Target: ClpS, the ATP-dependent Clp protease adapter protein, from Chloroflexota: MPLLKCYRERSLAQARELNPLVEGQSQETEQELRVLVTETPDRLRVLVHNDNVTPYDFVVMVLQSIFMLAAGEAQRVTLEAHTGGVALVAVLPEQEAKYRVGKAHALARDAGVPLTFSLESE
Starting sequence of the binder, a 64-residue minibinder: RFFPNLRGTEEFFRLMARLFLFFYSADGAESEFGIRIILDYFRSLSGRDQRRFIRALRRVLRDQ

Structure prediction before any mutation:
Amino acid sequence: MPLLKCYRERSLAQARELNPLVEGQSQETEQELRVLVTETPDRLRVLVHNDNVTPYDFVVMVLQSIFMLAAGEAQRVTLEAHTGGVALVAVLPEQEAKYRVGKAHALARDAGVPLTFSLESE
Amino acid sequence: RFFPNLRGTEEFFRLMARLFLFFYSADGAESEFGIRIILDYFRSLSGRDQRRFIRALRRVLRDQ
């Protein structure tokens, strides 16, 4: 939704014609504010990587408990990483993605397994 | 390839115990969600495997 509806082209353009200096400045600052308040946080792709130490079913449990995947989704993602080396876990807002990957890495280090997640731009 | 695991292996139950304590030591709704996932798994186990999980949990707690 890029603007206050319809750019109101009617509104913005018509305001310039009536009083360009005053209306132009007001329209520009309102547009700048609108962009700021409508800016959507970037989303990141969370990827899980295969390794030869972490048990298969433990990965399934981590995906369900930390990334909140449904059981079937967790099994599908785990199988894909298992066979293909890497799989998409989820697409999440940047702050949430970093938070959940950080939790998963903290758990993996505590448990002594090399389970690794990465982040990439959508 | 992820390590193939057999249900009921000692290593698997050690990891599950670590995961349980990871959530149990934290606060909030997300910790409750994680604990519920693990308890549902625990409840699906045979009595023998439940005892194996409990034994692994005791071991992890002792080593802390």

The structures, and the effect of each sequence change, are inferred from how a structure prediction model scores the interface; none of it is measured.

## Design 1: Arg1His/Leu19Ala

Problem: Arg1 opens the binder's N-terminal loop, and Leu19 sits in its first helix. What happens when the arginine becomes histidine and the leucine is cut back to alanine?

Solution: Arg1His/Leu19Ala is predicted to impair binding, so the starting sequence remains the parent sequence. Arg1 had a backbone hydrogen bond to the target's Asn50; His1 loses it and rests against His82 instead. Leu19 touched Phe58, Met61 and Leu107 of the target, while Ala19 reaches only Met61. Less greasy surface is buried at position 19, which may contribute, but the pair can't be separated here.

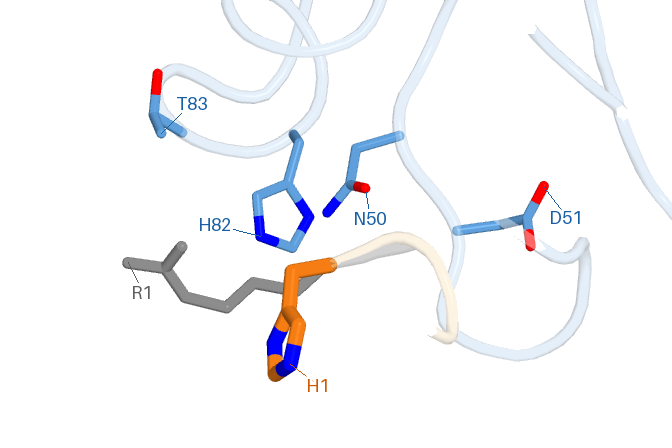
Close-up of Arg1His, with the old side chain in gray, the new one in orange and target residues Asn50, Asp51, His82 and Thr83 in blue. In every panel, a dashed line is a polar contact in that particular model; a bond that most other predictions lack is treated as absent in the text.

## Design 2: Phe23Pro

Problem: Phe23 lies in the binder's first helix. Can proline, a smaller and more rigid residue, take its place?

Solution: The predicted effect of Phe23Pro is strongly negative, and the parent sequence is unchanged. Phe23 lay against the target's Ser65 and Ile66, and Pro23 makes no lasting contact with the target. The likely reason is twofold: the aromatic ring is gone, and proline fits poorly within a helix.

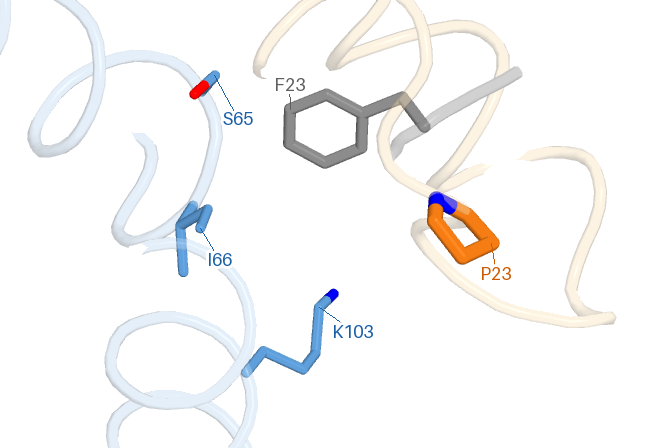
Close-up of Phe23Pro beside target residues Ser65, Ile66 and Lys103.

## Design 3: Arg1Gln

Problem: Glutamine is polar like arginine, but it carries no charge. Does the first residue of the binder need its positive charge?

Solution: Arg1Gln is predicted to be neutral, and it isn't carried forward. The contact is the same before and after: a hydrogen bond from the binder's backbone to the target's Asn50. Since the side chain doesn't make that bond, it is reasonable that swapping it changes little.

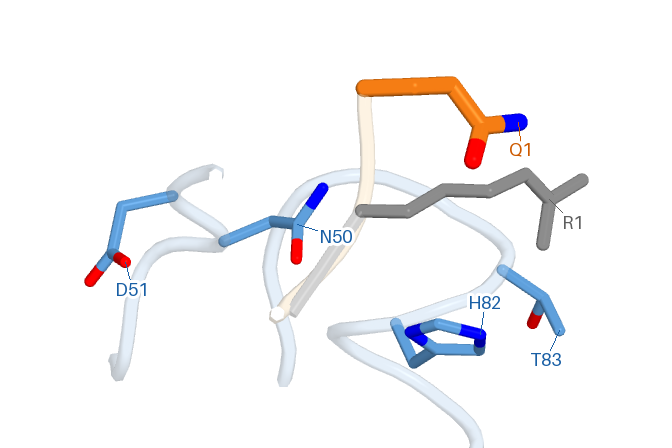
Close-up of Arg1Gln near target residues Asn50, Asp51, His82 and Thr83.

## Design 4: Arg7Ser

Problem: Arg7 is in the loop that leads into the binder's first helix. What does a small, uncharged serine do in place of this long, charged side chain?

Solution: Arg7Ser is favored by the calculation and becomes the new parent sequence. Arg7 had no lasting contact with the target, whereas Ser7 hydrogen-bonds to the target's Asp57. Nearby, the binder's Phe3 now touches His82 and its Pro4 touches Pro55. The new polar contact with an acidic residue probably helps.

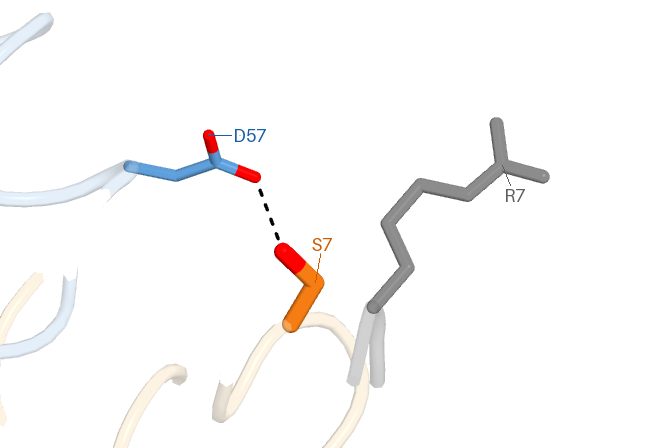
Close-up of Arg7Ser next to target residue Asp57.

## Design 5: Leu19Ile

Problem: Leucine and isoleucine have the same atoms, branched differently. Does the shape of the side chain matter at position 19 of the first helix?

Solution: Leu19Ile is expected to be a much weaker binder, so Leu19 stays. The contacts don't explain this: both side chains lie against Phe58 and Leu107 of the target. Size and greasiness are also nearly equal, which leaves the difference in shape as a possible but unproven cause.

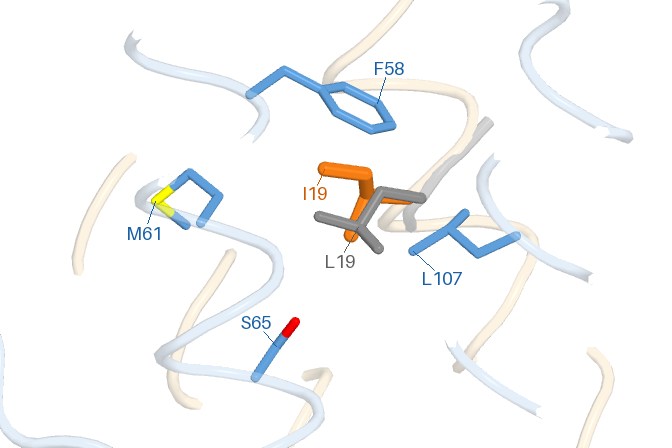
Close-up of Leu19Ile among target residues Phe58, Met61, Ser65 and Leu107.

## Design 6: Leu19Ala

Problem: Here alanine is tried at position 19 on its own, in the sequence that carries Ser7. How much does the leucine's bulk contribute?

Solution: Leu19Ala makes next to no predicted difference, and the parent sequence is kept. Ala19 gives up Phe58 and Leu107 of the target and touches Met61. Neighbors shift too: the binder's Phe23 reaches Leu107, Ile37 reaches Gln64 and Ile38 reaches Met61, though Tyr41 lets go of Met61. These new greasy contacts may offset the lost bulk.

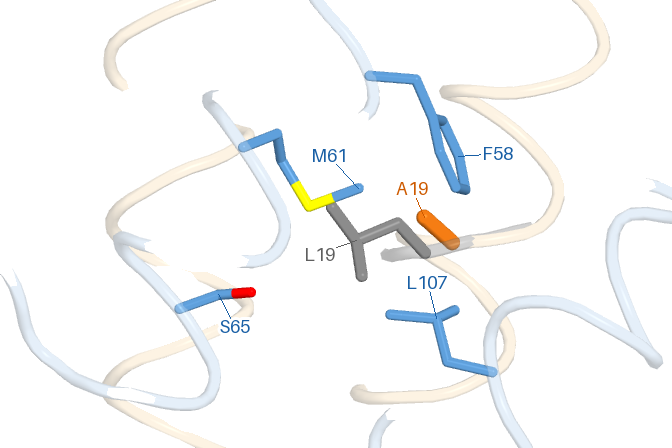
Close-up of Leu19Ala among target residues Phe58, Met61, Ser65 and Leu107.

## Design 7: Phe22Ala

Problem: Phe22 is another aromatic residue of the first helix. Can it be trimmed to alanine?

Solution: Phe22Ala is strongly disfavored by the calculation and is dropped. Phe22 covered Lys103, Ala106 and Leu107 of the target. The model doesn't place Ala22 reliably, so its contacts can't be described. Losing a large greasy ring from this surface is the probable reason.

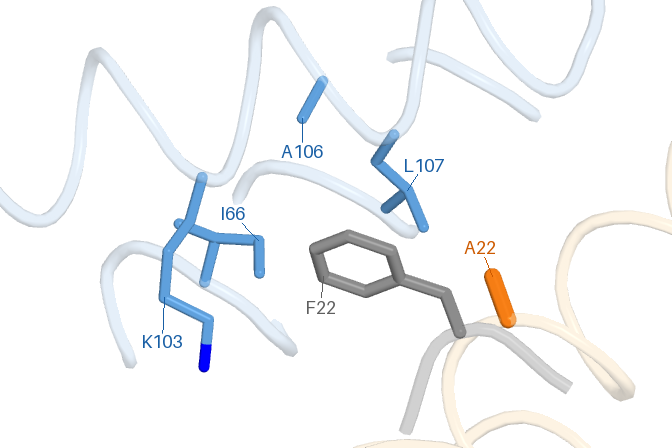
Close-up of Phe22Ala near target residues Ile66, Lys103, Ala106 and Leu107.

## Design 8: Phe3Trp/Arg18Lys

Problem: Phe3 is in the N-terminal loop and Arg18 in the first helix. What do a larger aromatic residue at 3 and a different positive charge at 18 do together?

Solution: Phe3Trp/Arg18Lys is predicted to improve binding, and both substitutions enter the parent sequence. Phe3 already sat among many target residues, including Asn50, Thr54, Val59, Ala81 and His82. Trp3 keeps those, adds Val48 and His49, and forms a side-chain hydrogen bond to Asp51, which phenylalanine can't do. Lys18 keeps the salt bridge with the target's Asp110 and gains a hydrogen bond to that residue's backbone. The larger ring may well help, but the two changes aren't tested apart.

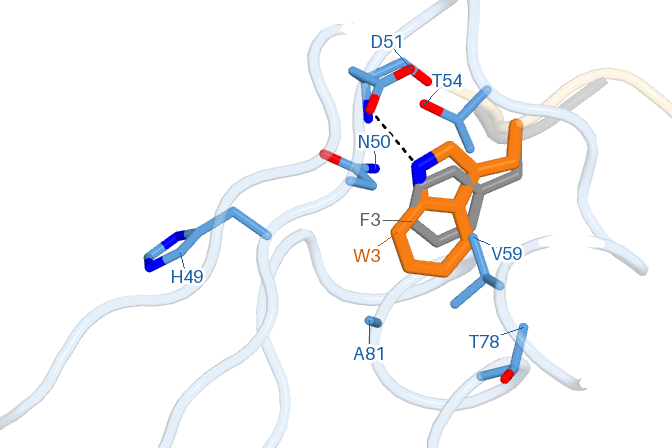
Close-up of Phe3Trp surrounded by target residues His49, Asn50, Asp51, Thr54, Val59, Thr78 and Ala81.

## Design 9: Trp3His/Phe22Met

Problem: This design puts a smaller, more polar ring at position 3 and a flexible, greasy methionine at position 22. Are these fair exchanges?

Solution: Trp3His/Phe22Met is expected to be a weaker binder, and the parent sequence is retained. His3 loses nearly all of Trp3's packing, keeping only backbone hydrogen bonds, now with Thr54 and Tyr56 of the target. Met22 leaves Lys103 and Leu107 for Ile66. The loss of aromatic surface at position 3 is a plausible cause, though Phe22Met may share it.

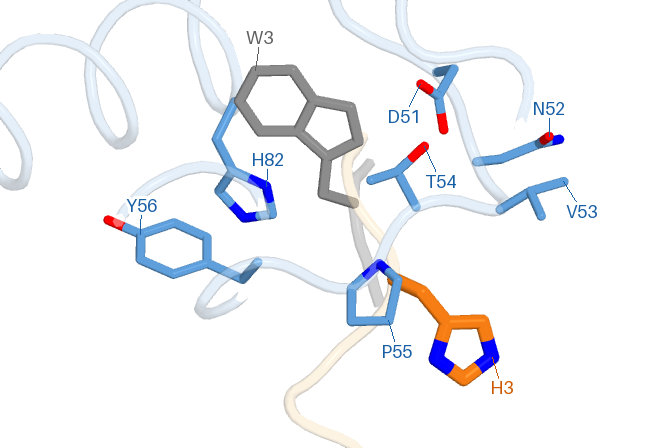
Close-up of Trp3His near target residues Asp51, Asn52, Val53, Thr54, Pro55, Tyr56 and His82.

## Design 10: Phe12Val/Leu15Ser

Problem: Phe12 and Leu15 are a turn apart in the first helix. What if one becomes the smaller valine and the other the polar serine?

Solution: The predicted effect of Phe12Val/Leu15Ser is strongly negative, and neither change is kept. Phe12 touched Pro55, Asp57 and Phe58 of the target; Val12 holds only Pro55. Leu15 touched Pro55, Phe58, Ala111 and Val113; Ser15 holds only Phe58. Less greasy surface is buried at both positions, a likely reason, but their shares can't be told apart.

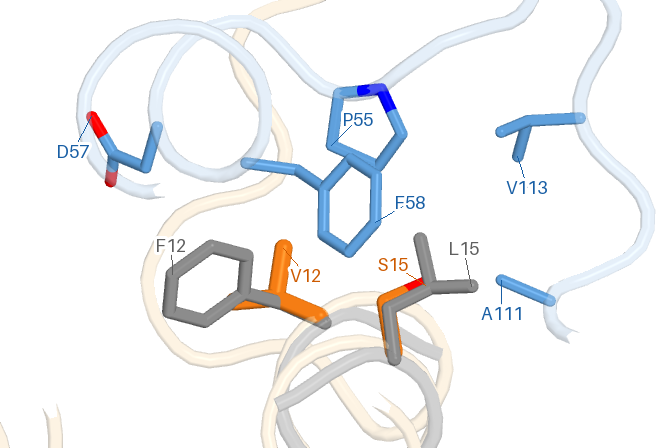
Close-up of Phe12Val/Leu15Ser against target residues Pro55, Asp57, Phe58, Ala111 and Val113.

## Design 11: Leu15Glu

Problem: Position 15 is now changed alone, to glutamate. Can a side chain of similar length but with a negative charge work there?

Solution: Leu15Glu is predicted to impair binding severely, and Leu15 remains. Glu15 still touches Pro55, Phe58 and Ala111 of the target but loses Val113. The binder's Arg14 also drops its hydrogen bond to the backbone of Ala111. A charge set against a mostly greasy patch is probably costly, even where contacts survive.

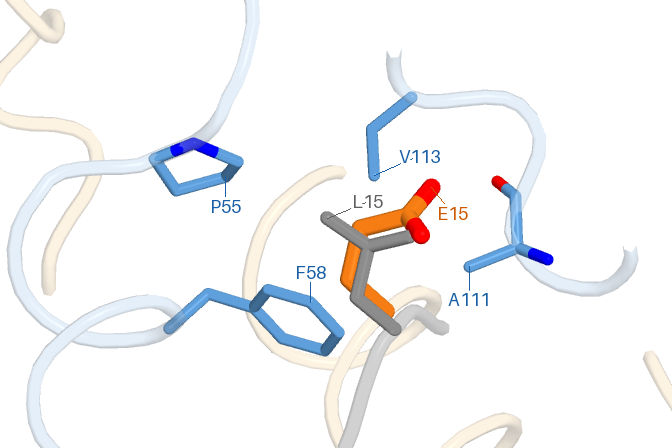
Close-up of Leu15Glu against target residues Pro55, Phe58, Ala111 and Val113.

## Design 12: Arg1Pro

Problem: Proline is rigid and uncharged. How does it do as the binder's first residue?

Solution: Arg1Pro leaves predicted binding about level, and the parent sequence stands. Pro1 keeps the backbone hydrogen bond to the target's Asn50 and the packing against Asn50 and Asp51, losing only Asn52. As with glutamine, the contact that persists doesn't depend on the side chain.

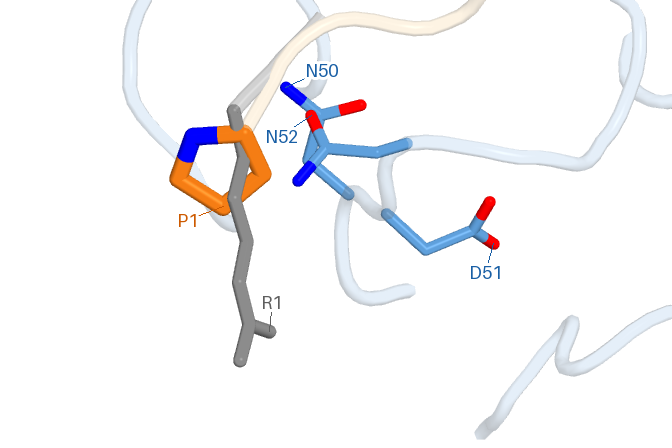
Close-up of Arg1Pro near target residues Asn50, Asp51 and Asn52.

## Design 13: Asn5Thr

Problem: Asn5 is in the N-terminal loop. Does replacing it with threonine, another small polar residue, matter?

Solution: Asn5Thr is disfavored by the calculation, so Asn5 is kept. Neither residue has a lasting contact with the target, and no other contact changes. The contacts therefore offer no explanation.

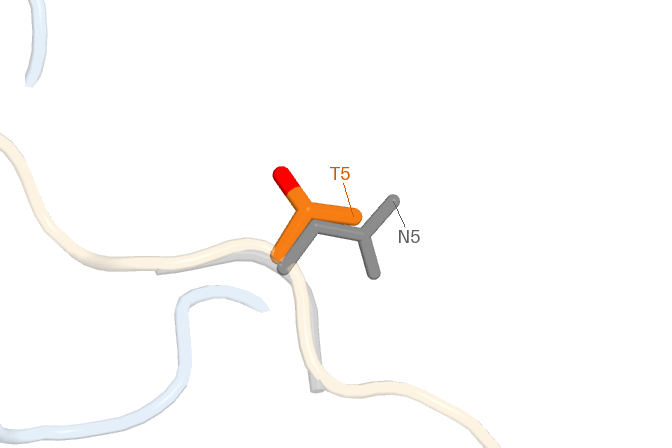
Close-up of Asn5Thr, with no target residue near enough to be drawn.

## Design 14: Phe2Asn

Problem: Phe2 is a greasy aromatic residue near the start of the loop. Can a small polar asparagine replace it?

Solution: The predicted effect of Phe2Asn is negligible, and it isn't adopted. Asn2 still touches the target's His82 but loses the backbone hydrogen bond to Asn52. Meanwhile, the binder's Trp3 gains a backbone hydrogen bond to Asn50, which may compensate.

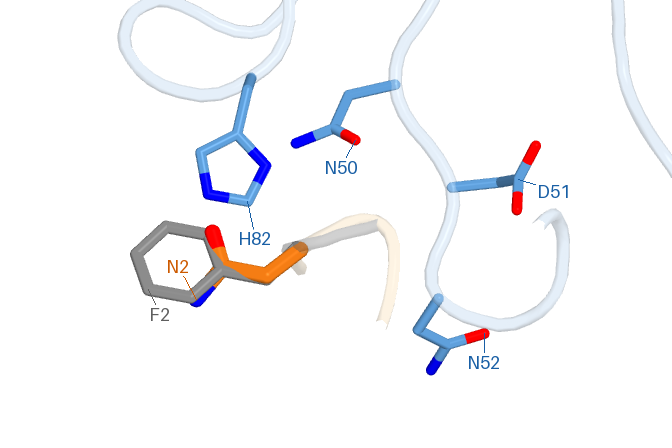
Close-up of Phe2Asn near target residues Asn50, Asp51, Asn52 and His82.

## Design 15: Phe23Tyr

Problem: Tyrosine is phenylalanine plus a hydroxyl group. What does that polar addition do at position 23?

Solution: Phe23Tyr is expected to be a far weaker binder, and Phe23 stays. On paper the contacts look richer: Tyr23 still lies against Ser65 and Ile66 of the target, and adds hydrogen bonds to Ser65 and to the backbone of both. One possible reading is that placing a polar group in this spot costs more than those bonds return.

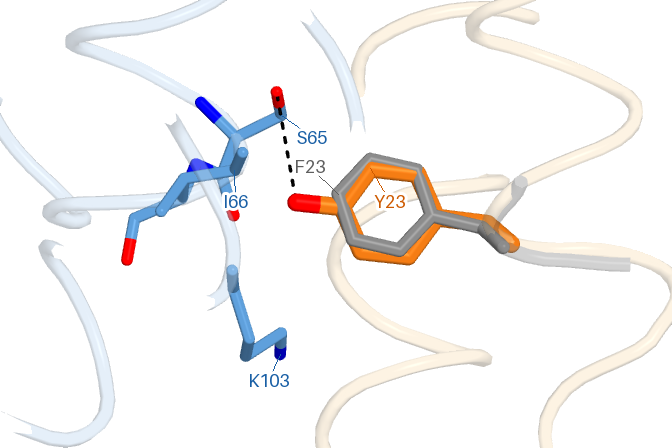
Close-up of Phe23Tyr beside target residues Ser65, Ile66 and Lys103.

## Design 16: Arg1Ser/Tyr41Val

Problem: This design shortens the first residue to serine and swaps Tyr41, in the second helix, for the smaller valine. Are both side chains dispensable?

Solution: Arg1Ser/Tyr41Val comes out about even in the calculation, and the parent sequence is unchanged. Ser1 keeps the backbone hydrogen bond to the target's Asn50, and Val41 still touches Met61, as Tyr41 did. With the main contacts at both positions preserved, a small effect is unsurprising.

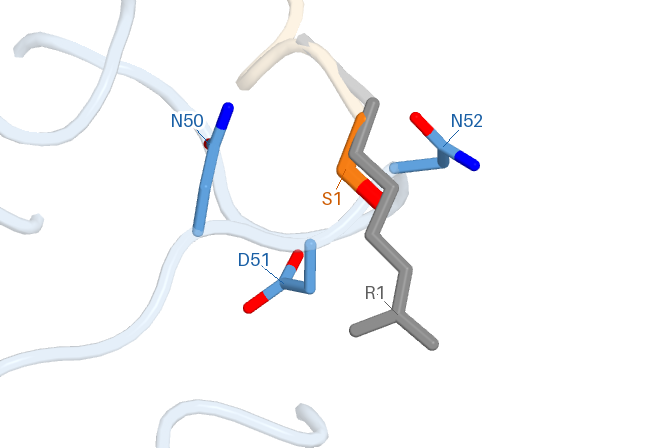
Close-up of Arg1Ser near target residues Asn50, Asp51 and Asn52.

## Design 17: Arg1Leu/Phe2His

Problem: Here the first residue turns greasy and the second more polar. Does the start of the loop notice?

Solution: Arg1Leu/Phe2His is predicted to bind about as well as its parent, and it isn't carried forward. Leu1 retains the backbone hydrogen bond to the target's Asn50. His2 retains the one to Asn52 and the contact with His82, and adds a backbone hydrogen bond with Asp51. The backbone appears to do much of the work here.

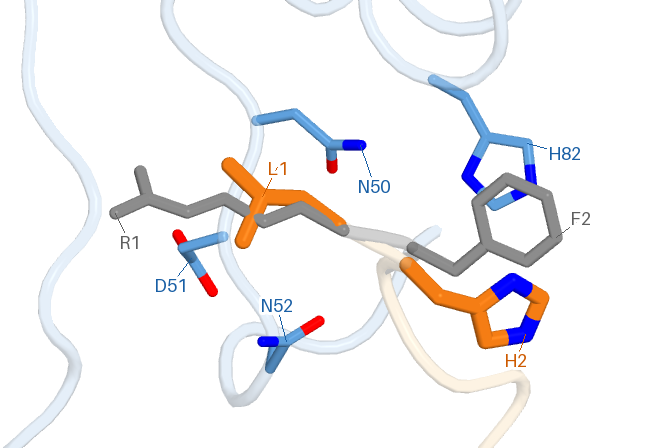
Close-up of Arg1Leu/Phe2His near target residues Asn50, Asp51, Asn52 and His82.

## Design 18: Phe33His

Problem: Phe33 is in the second helix. Can the more polar histidine stand in for it?

Solution: Phe33His shows no clear predicted gain or loss, and Phe33 stays. Phe33 touched only Met68 of the target. His33 keeps that contact, adds Ser65, and hydrogen-bonds to the backbone of Gln64. The new polar contacts may simply balance the lost greasiness.

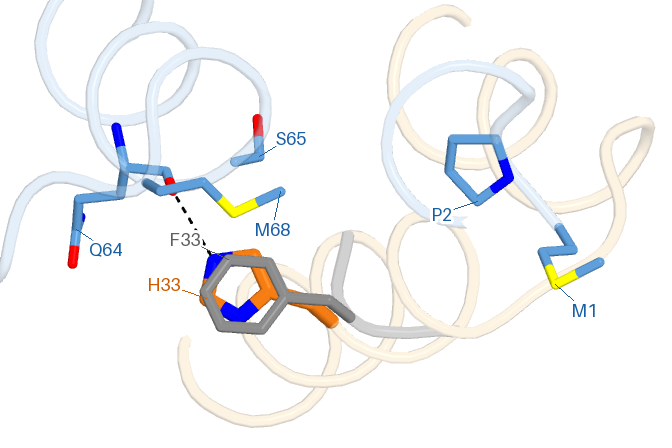
Close-up of Phe33His near target residues Met1, Pro2, Gln64, Ser65 and Met68.

## Design 19: Phe23Leu/Tyr41Lys

Problem: Leucine at 23 is greasy but not aromatic, and lysine at 41 brings a positive charge. How does this pair fare?

Solution: Phe23Leu/Tyr41Lys has a predicted effect close to zero, and the parent sequence is kept. Leu23 still touches the target's Ser65 but not Ile66, and Lys41 still touches Met61. Leucine stays nonpolar, unlike tyrosine, which may be why it is better tolerated at position 23.

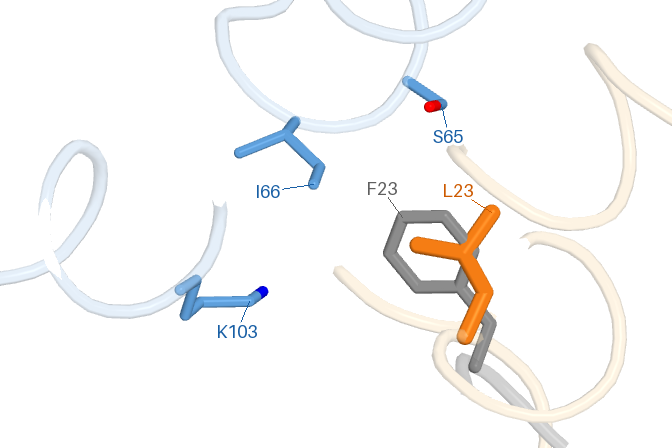
Close-up of Phe23Leu beside target residues Ser65, Ile66 and Lys103.

## The best sequence

The best sequence overall carries Arg7Ser, Phe3Trp and Arg18Lys, and is predicted to be a far stronger binder than the starting sequence.

Final sequence of the binder: RFWPNLSGTEEFFRLMAKLFLFFYSADGAESEFGIRIILDYFRSLSGRDQRRFIRALRRVLRDQ

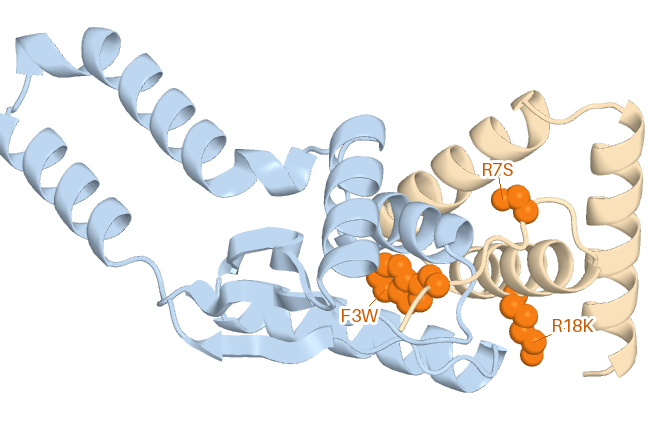
The whole final complex, with the target in pale blue, the binder in pale orange and the side chains of Trp3, Ser7 and Lys18 as orange spheres.

## What ClpS wants from a binder

The predictions favor a greasy face on the binder's first helix. Leu15 meets Pro55, Phe58, Ala111 and Val113 of the target, and glutamate there is heavily penalized. Phe22, over Lys103 and Leu107, should stay large, since alanine fares very badly. Position 23 wants a nonpolar side chain that suits a helix: proline and tyrosine both do poorly, while leucine holds up when paired with Tyr41Lys. Phe12 probably belongs to this face too, but it is tested only alongside Leu15Ser. Position 19 is less predictable, accepting alanine in the Ser7 sequence but not isoleucine.

In the loop, a large aromatic residue at position 3 looks best, filling the site around Asn50, Thr54, Val59 and His82, though it is only ever changed together with another residue. A small serine at position 7, beside the target's Asp57, is favored over arginine. At position 18, a positive charge suits Asp110, and both arginine and lysine provide it.

Positions 1 and 2 tolerate varied side chains, perhaps because backbone hydrogen bonds do much of the holding; histidine at 1 is the doubtful case, seen only in a weaker pair. Positions 33 and 41 also look forgiving. Asn5 is best left alone, even though its contacts don't say why. Above all, avoid polar or charged groups in the greasy patch around Phe58 and Val113, and don't judge a substitution by its number of contacts alone: Phe23Tyr gains hydrogen bonds and is still predicted to bind far less well.